Target, a ChrR-like cupin domain-containing protein from Pseudomonadota: MVALTALLALPSSAGDGSAPEGFVEVPAHAVQWRPHPAVKGAEYAILLGRPDEAQPLVVRIKFPPRARVPPHTHLDARSYTVLAGQWQLGFGREFDTTRLITYEAGSFYRLPAGTPHFQMSGDAGAIIQIESMGPTGTRFFEQ

Starting nanobody: QVQLQESGGGLVQAGGSLRLSCAASGNISSLDDMGWYRQAPGKEREFVAAILGYGFTNYADSVKGRFTISRDNAKNTVYLQMNSLKPEDTAVYYCASGSKKYWGQGTQVTVSS

Backbone model:
Amino acid sequence: MVALTALLALPSSAGDGSAPEGFVEVPAHAVQWRPHPAVKGAEYAILLGRPDEAQPLVVRIKFPPRARVPPHTHLDARSYTVLAGQWQLGFGREFDTTRLITYEAGSFYRLPAGTPHFQMSGDAGAIIQIESMGPTGTRFFEQ
Amino acid sequence: QVQLQESGGGLVQAGGSLRLSCAASGNISSLDDMGWYRQAPGKEREFVAAILGYGFTNYADSVKGRFTISRDNAKNTVYLQMNSLKPEDTAVYYCASGSKKYWGQGTQVTVSS
């Protein structure tokens, strides 16, 4: 006789002091960093969502000193928060350090979908957080 | 208005160690990253090490494995532990905010062979 254990989880009640259903947390020490596939020496972590799904996506990226992100576009609009270091943004299809705008920690900007841009971290590197509505996508320009 | 004060420089033999300190004072309420830069005679100032928020540290390739940056938030002080020192490390060492808006006066490190 095989006893089938119910997988049904009942939602917890907010009135008993427990965390409500849908509550998500990632304490700073629990961030799971993974090698970034496109930027040498960078690491990323997904804090919320999935890149290929139509839902909120929150990603954090940490960059080594003077890391370059070549000219590209995104399928999705993205909100950027600089958490640490300096983050630099330029517009266009050709990488040009003379056109970089430097953002300090605490800075925020929102990039419309389809905007050609390139980026670079400062001398000490950077940590950024990116928020978007999925699905996400990135296309680099051919050089 | 932030003031940065370096200390701990001096003369040391090759293979030796020094610990530099950078005390921050003034309006330090804004979170800001801290770093160390150095300038040898006749050379441009170069990046050495930085400590960013969330415990993220970065180092120049020339000092990786020998230098360690750390921070004591209670004292608003950043440290650079320099081990296995080489004559090539001889320079004036500057503490700076991450934005490079604020700099210390510099402290001389001389490594004799």

The site combines target strand residues Lys62, Phe63, Ala84, Gln86, Glu104, Ala126 and Ile127 with loop residues Pro64, Pro65, Gly85, Asp123, Ala124 and Gly125. Numbering runs sequentially along each chain, with no antibody scheme applied. Every structure and outcome here comes from computation, not experiment.

Each variant is built on and compared with the template, meaning the best design so far. Changes are always in the nanobody.

## Variant 1: position 56

Leucine in place of Phe56, in CDR2, is computed to be unfavorable. The phenylalanine lies against the target's Lys62 and Ile127, while the leucine variant has no reliable pose. A flat ring probably covers the lysine's hydrocarbon stem and the isoleucine better than a smaller, branched side chain can.

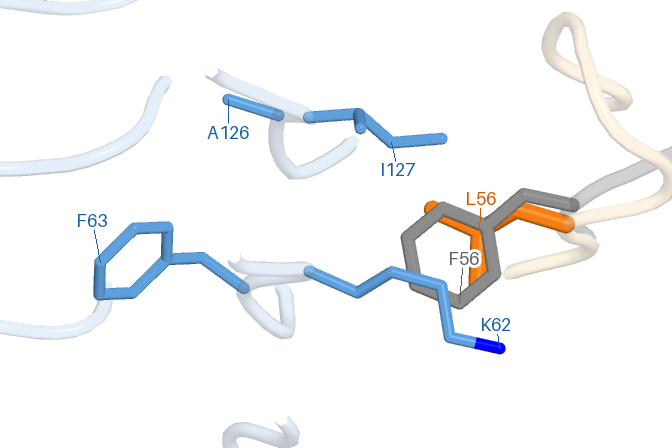
Leucine (orange) in place of Phe56 (gray), with target residues Lys62, Phe63, Ala126 and Ile127 in blue. Only one of the repeated predictions is pictured each time, with dashes for its possible hydrogen bonds; the discussion ignores those that don't recur across predictions.

## Variant 2: positions 52 and 55

Isoleucine in place of Leu52, together with aspartate in place of Gly55, is computed to be favorable. Leu52 rests on the target's Ala84, whereas isoleucine also reaches Ala124, Gly125 and Ala126. Asp55 only grazes the target's Lys62, where glycine had no lasting contact.

Elsewhere, the binder's Tyr54 moves from target Leu83 to His29, Ala50 leaves target Ala124, and Asp33 loses its hydrogen bond to the target's Gly85 backbone. The wider packing at 52 may outweigh those losses, but this variant cannot separate the two CDR2 changes. Both enter the template.

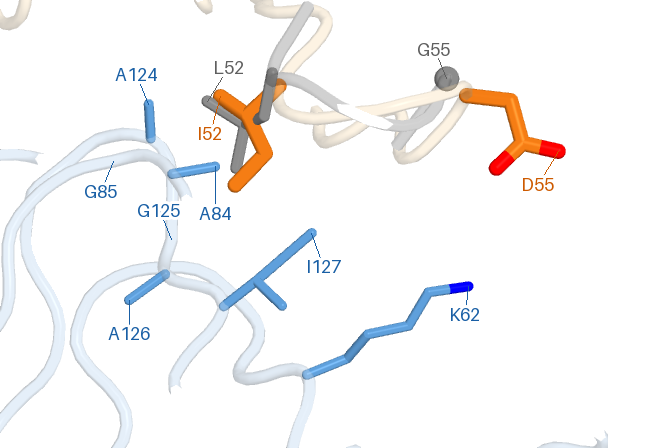
Isoleucine in place of Leu52 and aspartate in place of Gly55, with target Lys62, Ala84, Ala124, Gly125 and Ala126.

## Variant 3: position 59

With asparagine in place of Tyr59, the result is computed to be strongly unfavorable. This CDR2 tyrosine only brushes the target's Pro65, yet the variant cannot be placed with confidence. So light a contact does not explain the result; the ring may instead support the nanobody's own structure.

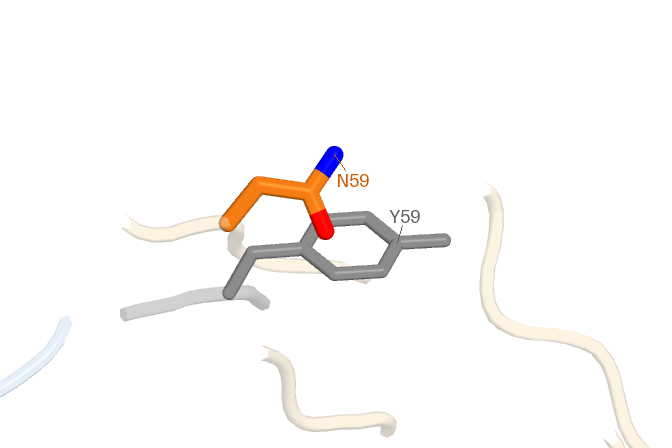
Asparagine in place of Tyr59, with no target residue near enough to draw.

## Variant 4: position 56

Tyrosine in place of Phe56 is computed to be strongly favorable. Both rings pack against the target's Lys62, Phe63 and Ile127, but tyrosine adds a hydrogen bond to the Phe63 backbone. The hydroxyl is the only chemical difference, so it probably satisfies a backbone polar group without disturbing the ring's fit. Tyr56 joins the template.

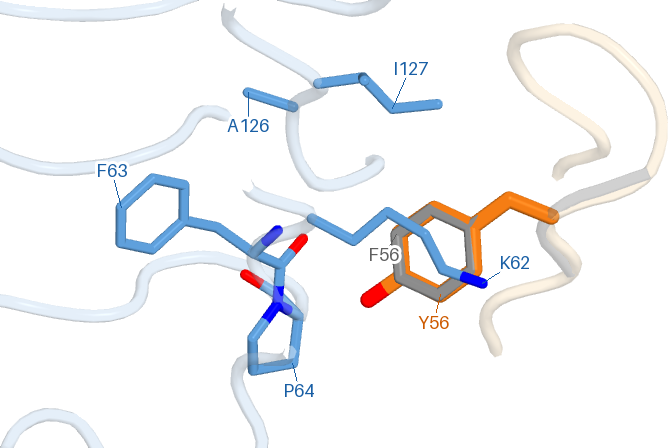
Tyrosine in place of Phe56, beside target Lys62, Phe63, Pro64 and Ile127.

## Variant 5: position 56

Putting tryptophan in place of Tyr56 is computed to be strongly unfavorable. Tyrosine's packing and its bond to the target's Phe63 backbone give way to an uncertain pose. Tryptophan is aromatic and can donate a hydrogen bond too, but its ring is wider and its donor sits elsewhere, which probably spoils the fit.

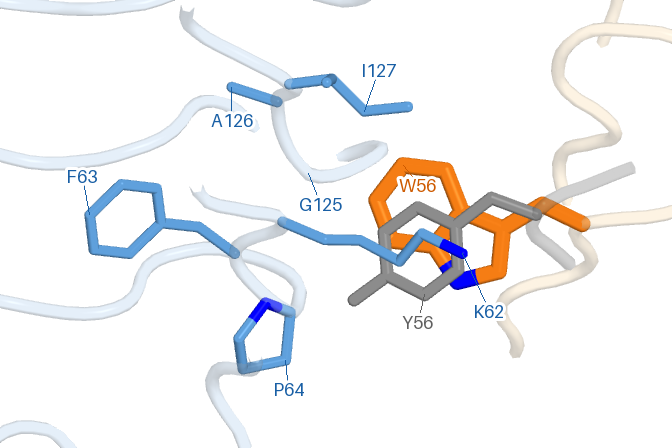
Tryptophan in place of Tyr56, with target Lys62, Phe63, Pro64 and Ile127.

## Variant 6: position 58

Isoleucine in place of Asn58, also in CDR2, is computed to be markedly unfavorable. The asparagine leans on the target's Pro65 and hydrogen-bonds to the Ala124 backbone; with isoleucine, no dependable pose emerges. A hydrocarbon side chain cannot replace an amide's hydrogen bond, and may leave the target's backbone covered without a partner.

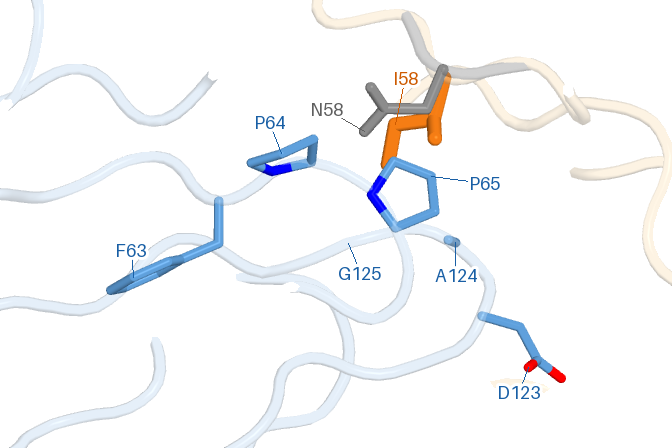
Isoleucine in place of Asn58, laid onto the earlier design's pose, with target Pro65, Asp123 and Ala124.

## Variant 7: positions 33 and 52

Serine in place of Asp33 and leucine in place of Ile52 are together computed to be strongly unfavorable. In the template, Asp33 of CDR1 just reaches the target's Gly85, while Ile52 spans Ala84 and Ala124 to Ala126. The variant's placement is uncertain. Shortening one side chain and reshaping the other could both matter, and this pair does not show how the cost divides.

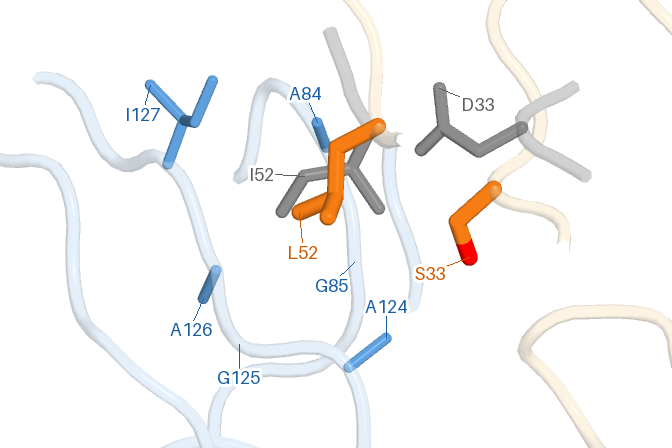
Serine in place of Asp33 and leucine in place of Ile52, with target Ala84, Gly85 and Ala124 to Ala126.

## Variant 8: position 99

In CDR3, glutamine in place of Ser99 is computed to be about neutral. Serine skims the target's Gln86 and Glu104, and the longer glutamine settles against Glu104. That added contact brings no clear predicted benefit, perhaps because these polar groups are equally well served by water. The template keeps serine.

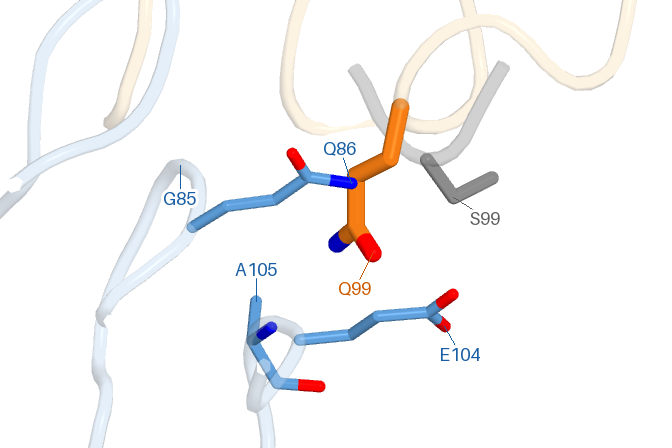
Glutamine in place of Ser99, near target Gln86 and Glu104.

## Variant 9: positions 53 and 54

Combining alanine in place of Gly53 with leucine in place of Tyr54 is computed to be strongly unfavorable. Gly53 lightly touches the target's Ala84 and Ile127, and Tyr54 has no consistent target contact in this template. The variant yields no trustworthy pose. An added methyl at 53 could crowd the interface or strain the CDR2 turn, though the change at 54 could also be responsible.

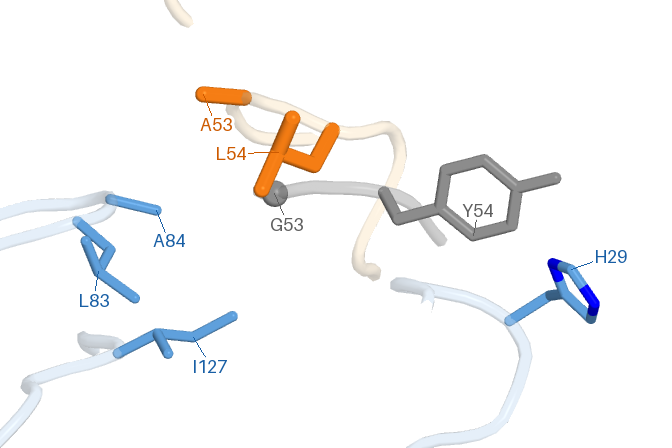
Alanine in place of Gly53 and leucine in place of Tyr54, with target His29, Leu83, Ala84 and Ile127.

## Variant 10: position 56

For valine in place of Tyr56, the outcome is computed to be strongly unfavorable, and no pose is convincing. Valine is probably too short to cover the target's Lys62, Phe63 and Ile127, and it lacks a hydroxyl for the backbone. As with leucine, hydrophobic character alone seems insufficient.

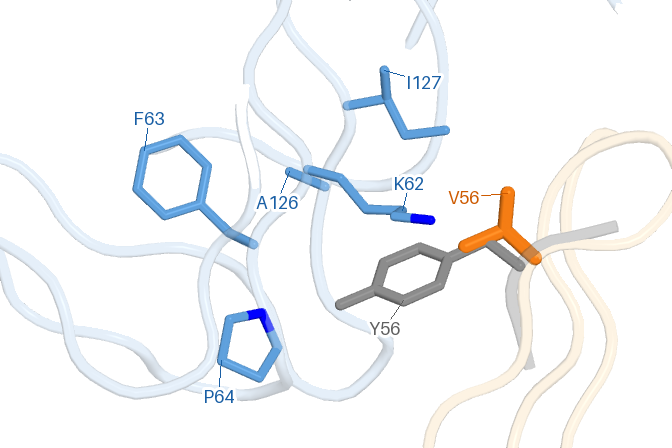
Valine in place of Tyr56, facing target Lys62, Phe63 and Ile127.

## Variant 11: position 56

Aspartate in place of Tyr56 is computed to be strongly unfavorable. A carboxylate could in principle pair with the target's Lys62, but the variant has no reliable placement. Giving up the ring and its hydrogen bond, while putting a charge near target Ile127, likely costs more than any such attraction returns.

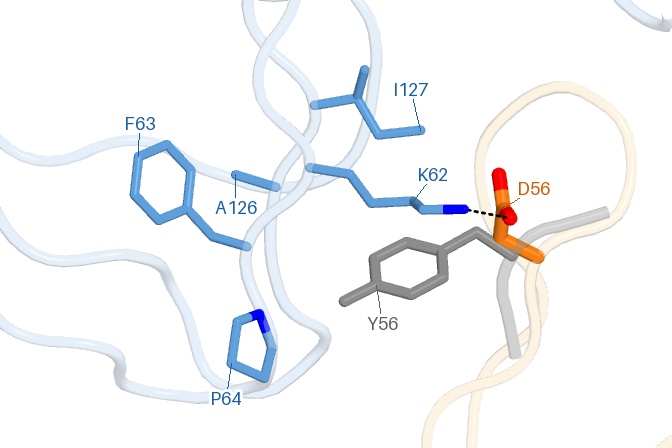
Aspartate in place of Tyr56, with target Lys62, Phe63 and Ile127.

## Variant 12: position 52

Leucine in place of Ile52, this time alone, is computed to be unfavorable. Leucine keeps the target's Ala124 and picks up Gly85, but lets go of Ala84, Gly125 and Ala126. The binder's Phe47, Ala50 and Tyr54 gain contacts with target Pro65, Ala124 and Leu83, respectively, without making up the difference.

Since the two residues are isomers, shape is the likely cause: isoleucine branches nearer the backbone and seems to suit this patch of small residues better. That supports a role for Ile52 in variant 2, while leaving the contribution of Asp55 unknown.

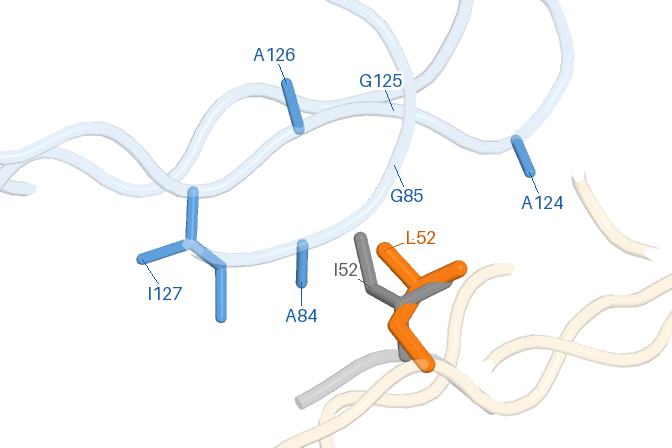
Leucine in place of Ile52, with target Ala84, Gly85, Ala124, Gly125 and Ala126.

## Variant 13: positions 33 and 98

Arginine in place of Asp33, paired with alanine in place of Gly98, is computed to be markedly unfavorable. The template's Asp33 sits lightly against target Gly85, and the Gly98 backbone in CDR3 hydrogen-bonds to target Gln86. The variant's pose is unresolved. Arginine adds bulk and reverses a charge, while alanine restricts the backbone, so either could upset this region.

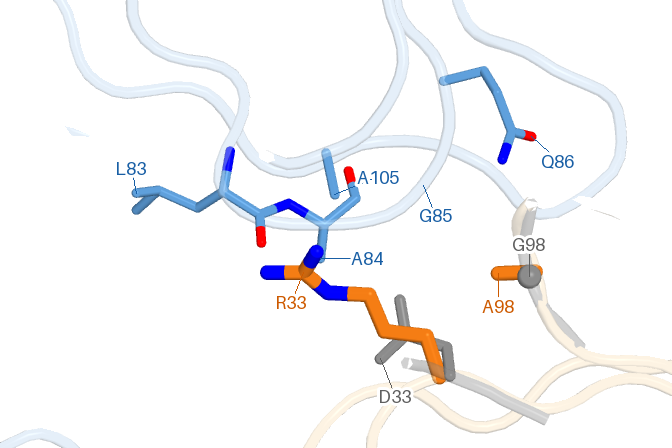
Arginine in place of Asp33 and alanine in place of Gly98, laid onto the earlier design's pose, with target Ala84, Gly85 and Gln86.

## Variant 14: position 54

Glycine in place of Tyr54 is computed to be favorable. Neither residue holds a lasting target contact, but the binder's Ala50 regains its packing against target Ala124. The effect therefore looks indirect: glycine may let CDR2 settle more closely, something leucine at 54 would be less able to do. Gly54 is carried into the template.

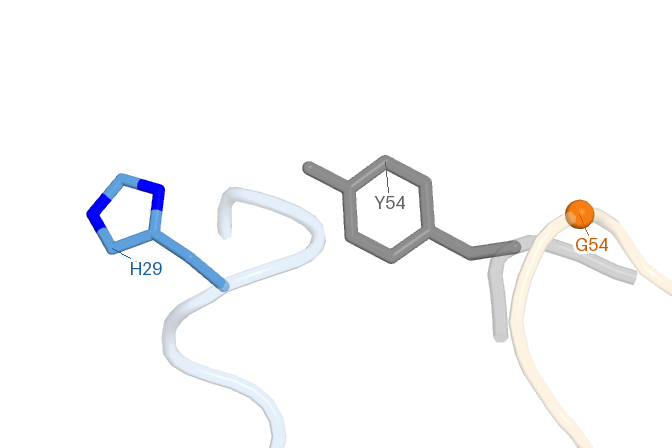
Glycine in place of Tyr54, with target His29.

## Variant 15: position 53

With asparagine in place of Gly53, the design is computed to be strongly unfavorable. Asparagine packs against the target's Ala84 and Ile127, which glycine only grazes, but the neighboring Ile52 loses target Ala124 and Gly125. The new side chain appears to prop the loop away from a more valuable surface. Crowding at 53 would also fit variant 9, although alanine is never tested alone.

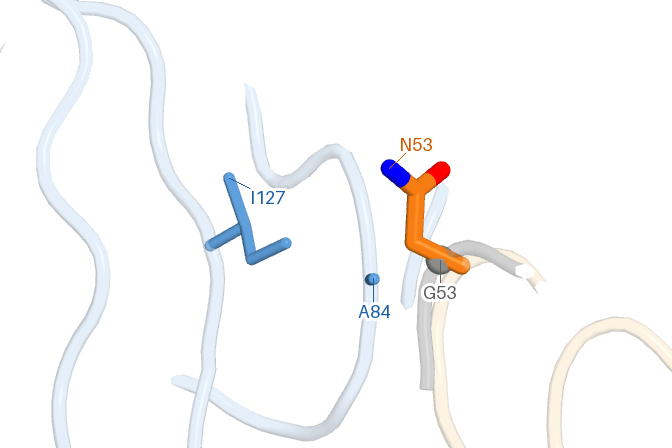
Asparagine in place of Gly53, beside target Ala84 and Ile127.

## Variant 16: position 57

Lysine in place of Thr57 is computed to make little difference. Neither side chain engages the target consistently, despite lying between the binder's Tyr56 and Asn58. Side chains alternate direction along a strand, so this one probably points away from the interface. Threonine stays.

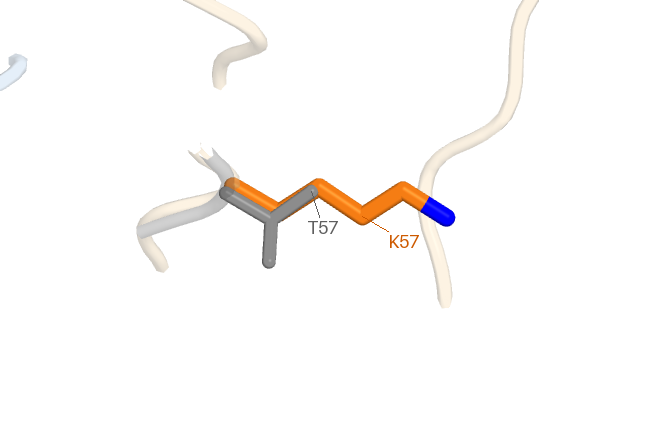
Lysine in place of Thr57, with no target residue close enough to show.

## Variant 17: position 99

Asparagine in place of Ser99 is computed to be essentially neutral. Like serine, it makes only glancing contact with the target's Gln86 and Glu104. Taken with the glutamine result, this suggests a tolerant edge position, and the template is unchanged.

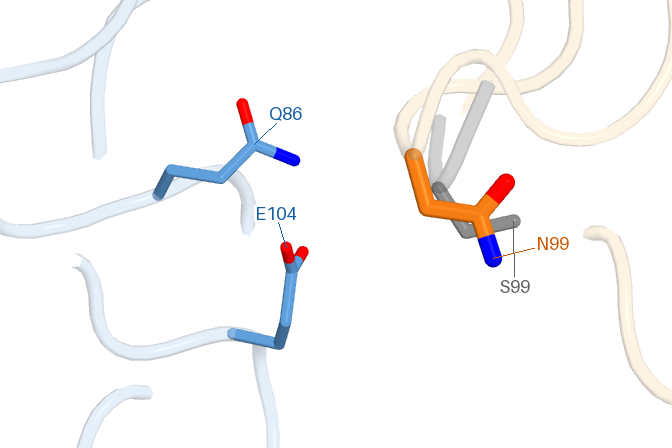
Asparagine in place of Ser99, near target Gln86 and Glu104.

## The resulting design

The best design overall is variant 14: QVQLQESGGGLVQAGGSLRLSCAASGNISSLDDMGWYRQAPGKEREFVAAIIGGDYTNYADSVKGRFTISRDNAKNTVYLQMNSLKPEDTAVYYCASGSKKYWGQGTQVTVSS

It carries isoleucine in place of Leu52, glycine in place of Tyr54, aspartate in place of Gly55 and tyrosine in place of Phe56, all in CDR2. It is computed to be far more favorable than the starting nanobody, with a confidently predicted interface.

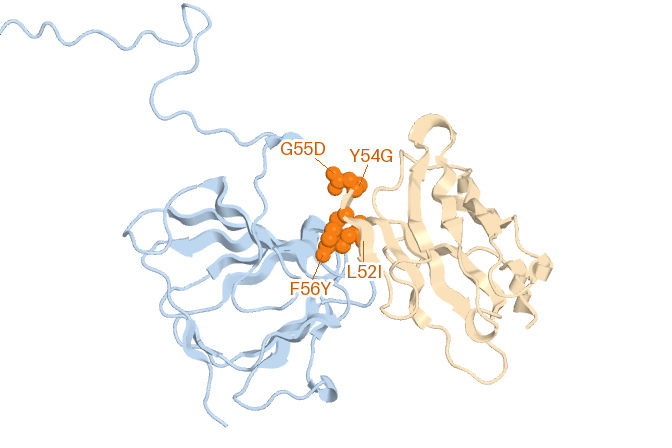
The final complex, with the target pale blue, the binder pale orange and the side chains that differ from the start as orange spheres.

## What this target wants

The predictions favor a CDR2 that fits closely against small target residues and hydrogen-bonds to exposed backbone. At binder position 56 they favor tyrosine, whose ring covers target Lys62, Phe63 and Ile127 while it bonds to the Phe63 backbone. At 52 they favor isoleucine over leucine, spread across target Ala84, Gly85 and Ala124 to Ala126. Asn58 supplies a small polar side chain against target Pro65 and the Ala124 backbone, and glycine is preferred at 53 and 54.

Around this core, the binder's Phe47 packs on target Asp123 and Ala124, with Ala50 also against Ala124. Asp33 again bonds to the target's Gly85 backbone, the Gly98 backbone bonds to target Gln86, and Lys100 forms a salt bridge with target Asp123. None of these binder positions is changed alone, so their individual importance remains open.

The predictions argue against aliphatic, acidic or oversized residues at 56, added bulk at 53, a hydrophobic replacement for Asn58 and removal of the Tyr59 ring. Positions 57 and 99 tolerate the polar replacements tried, with no predicted gain.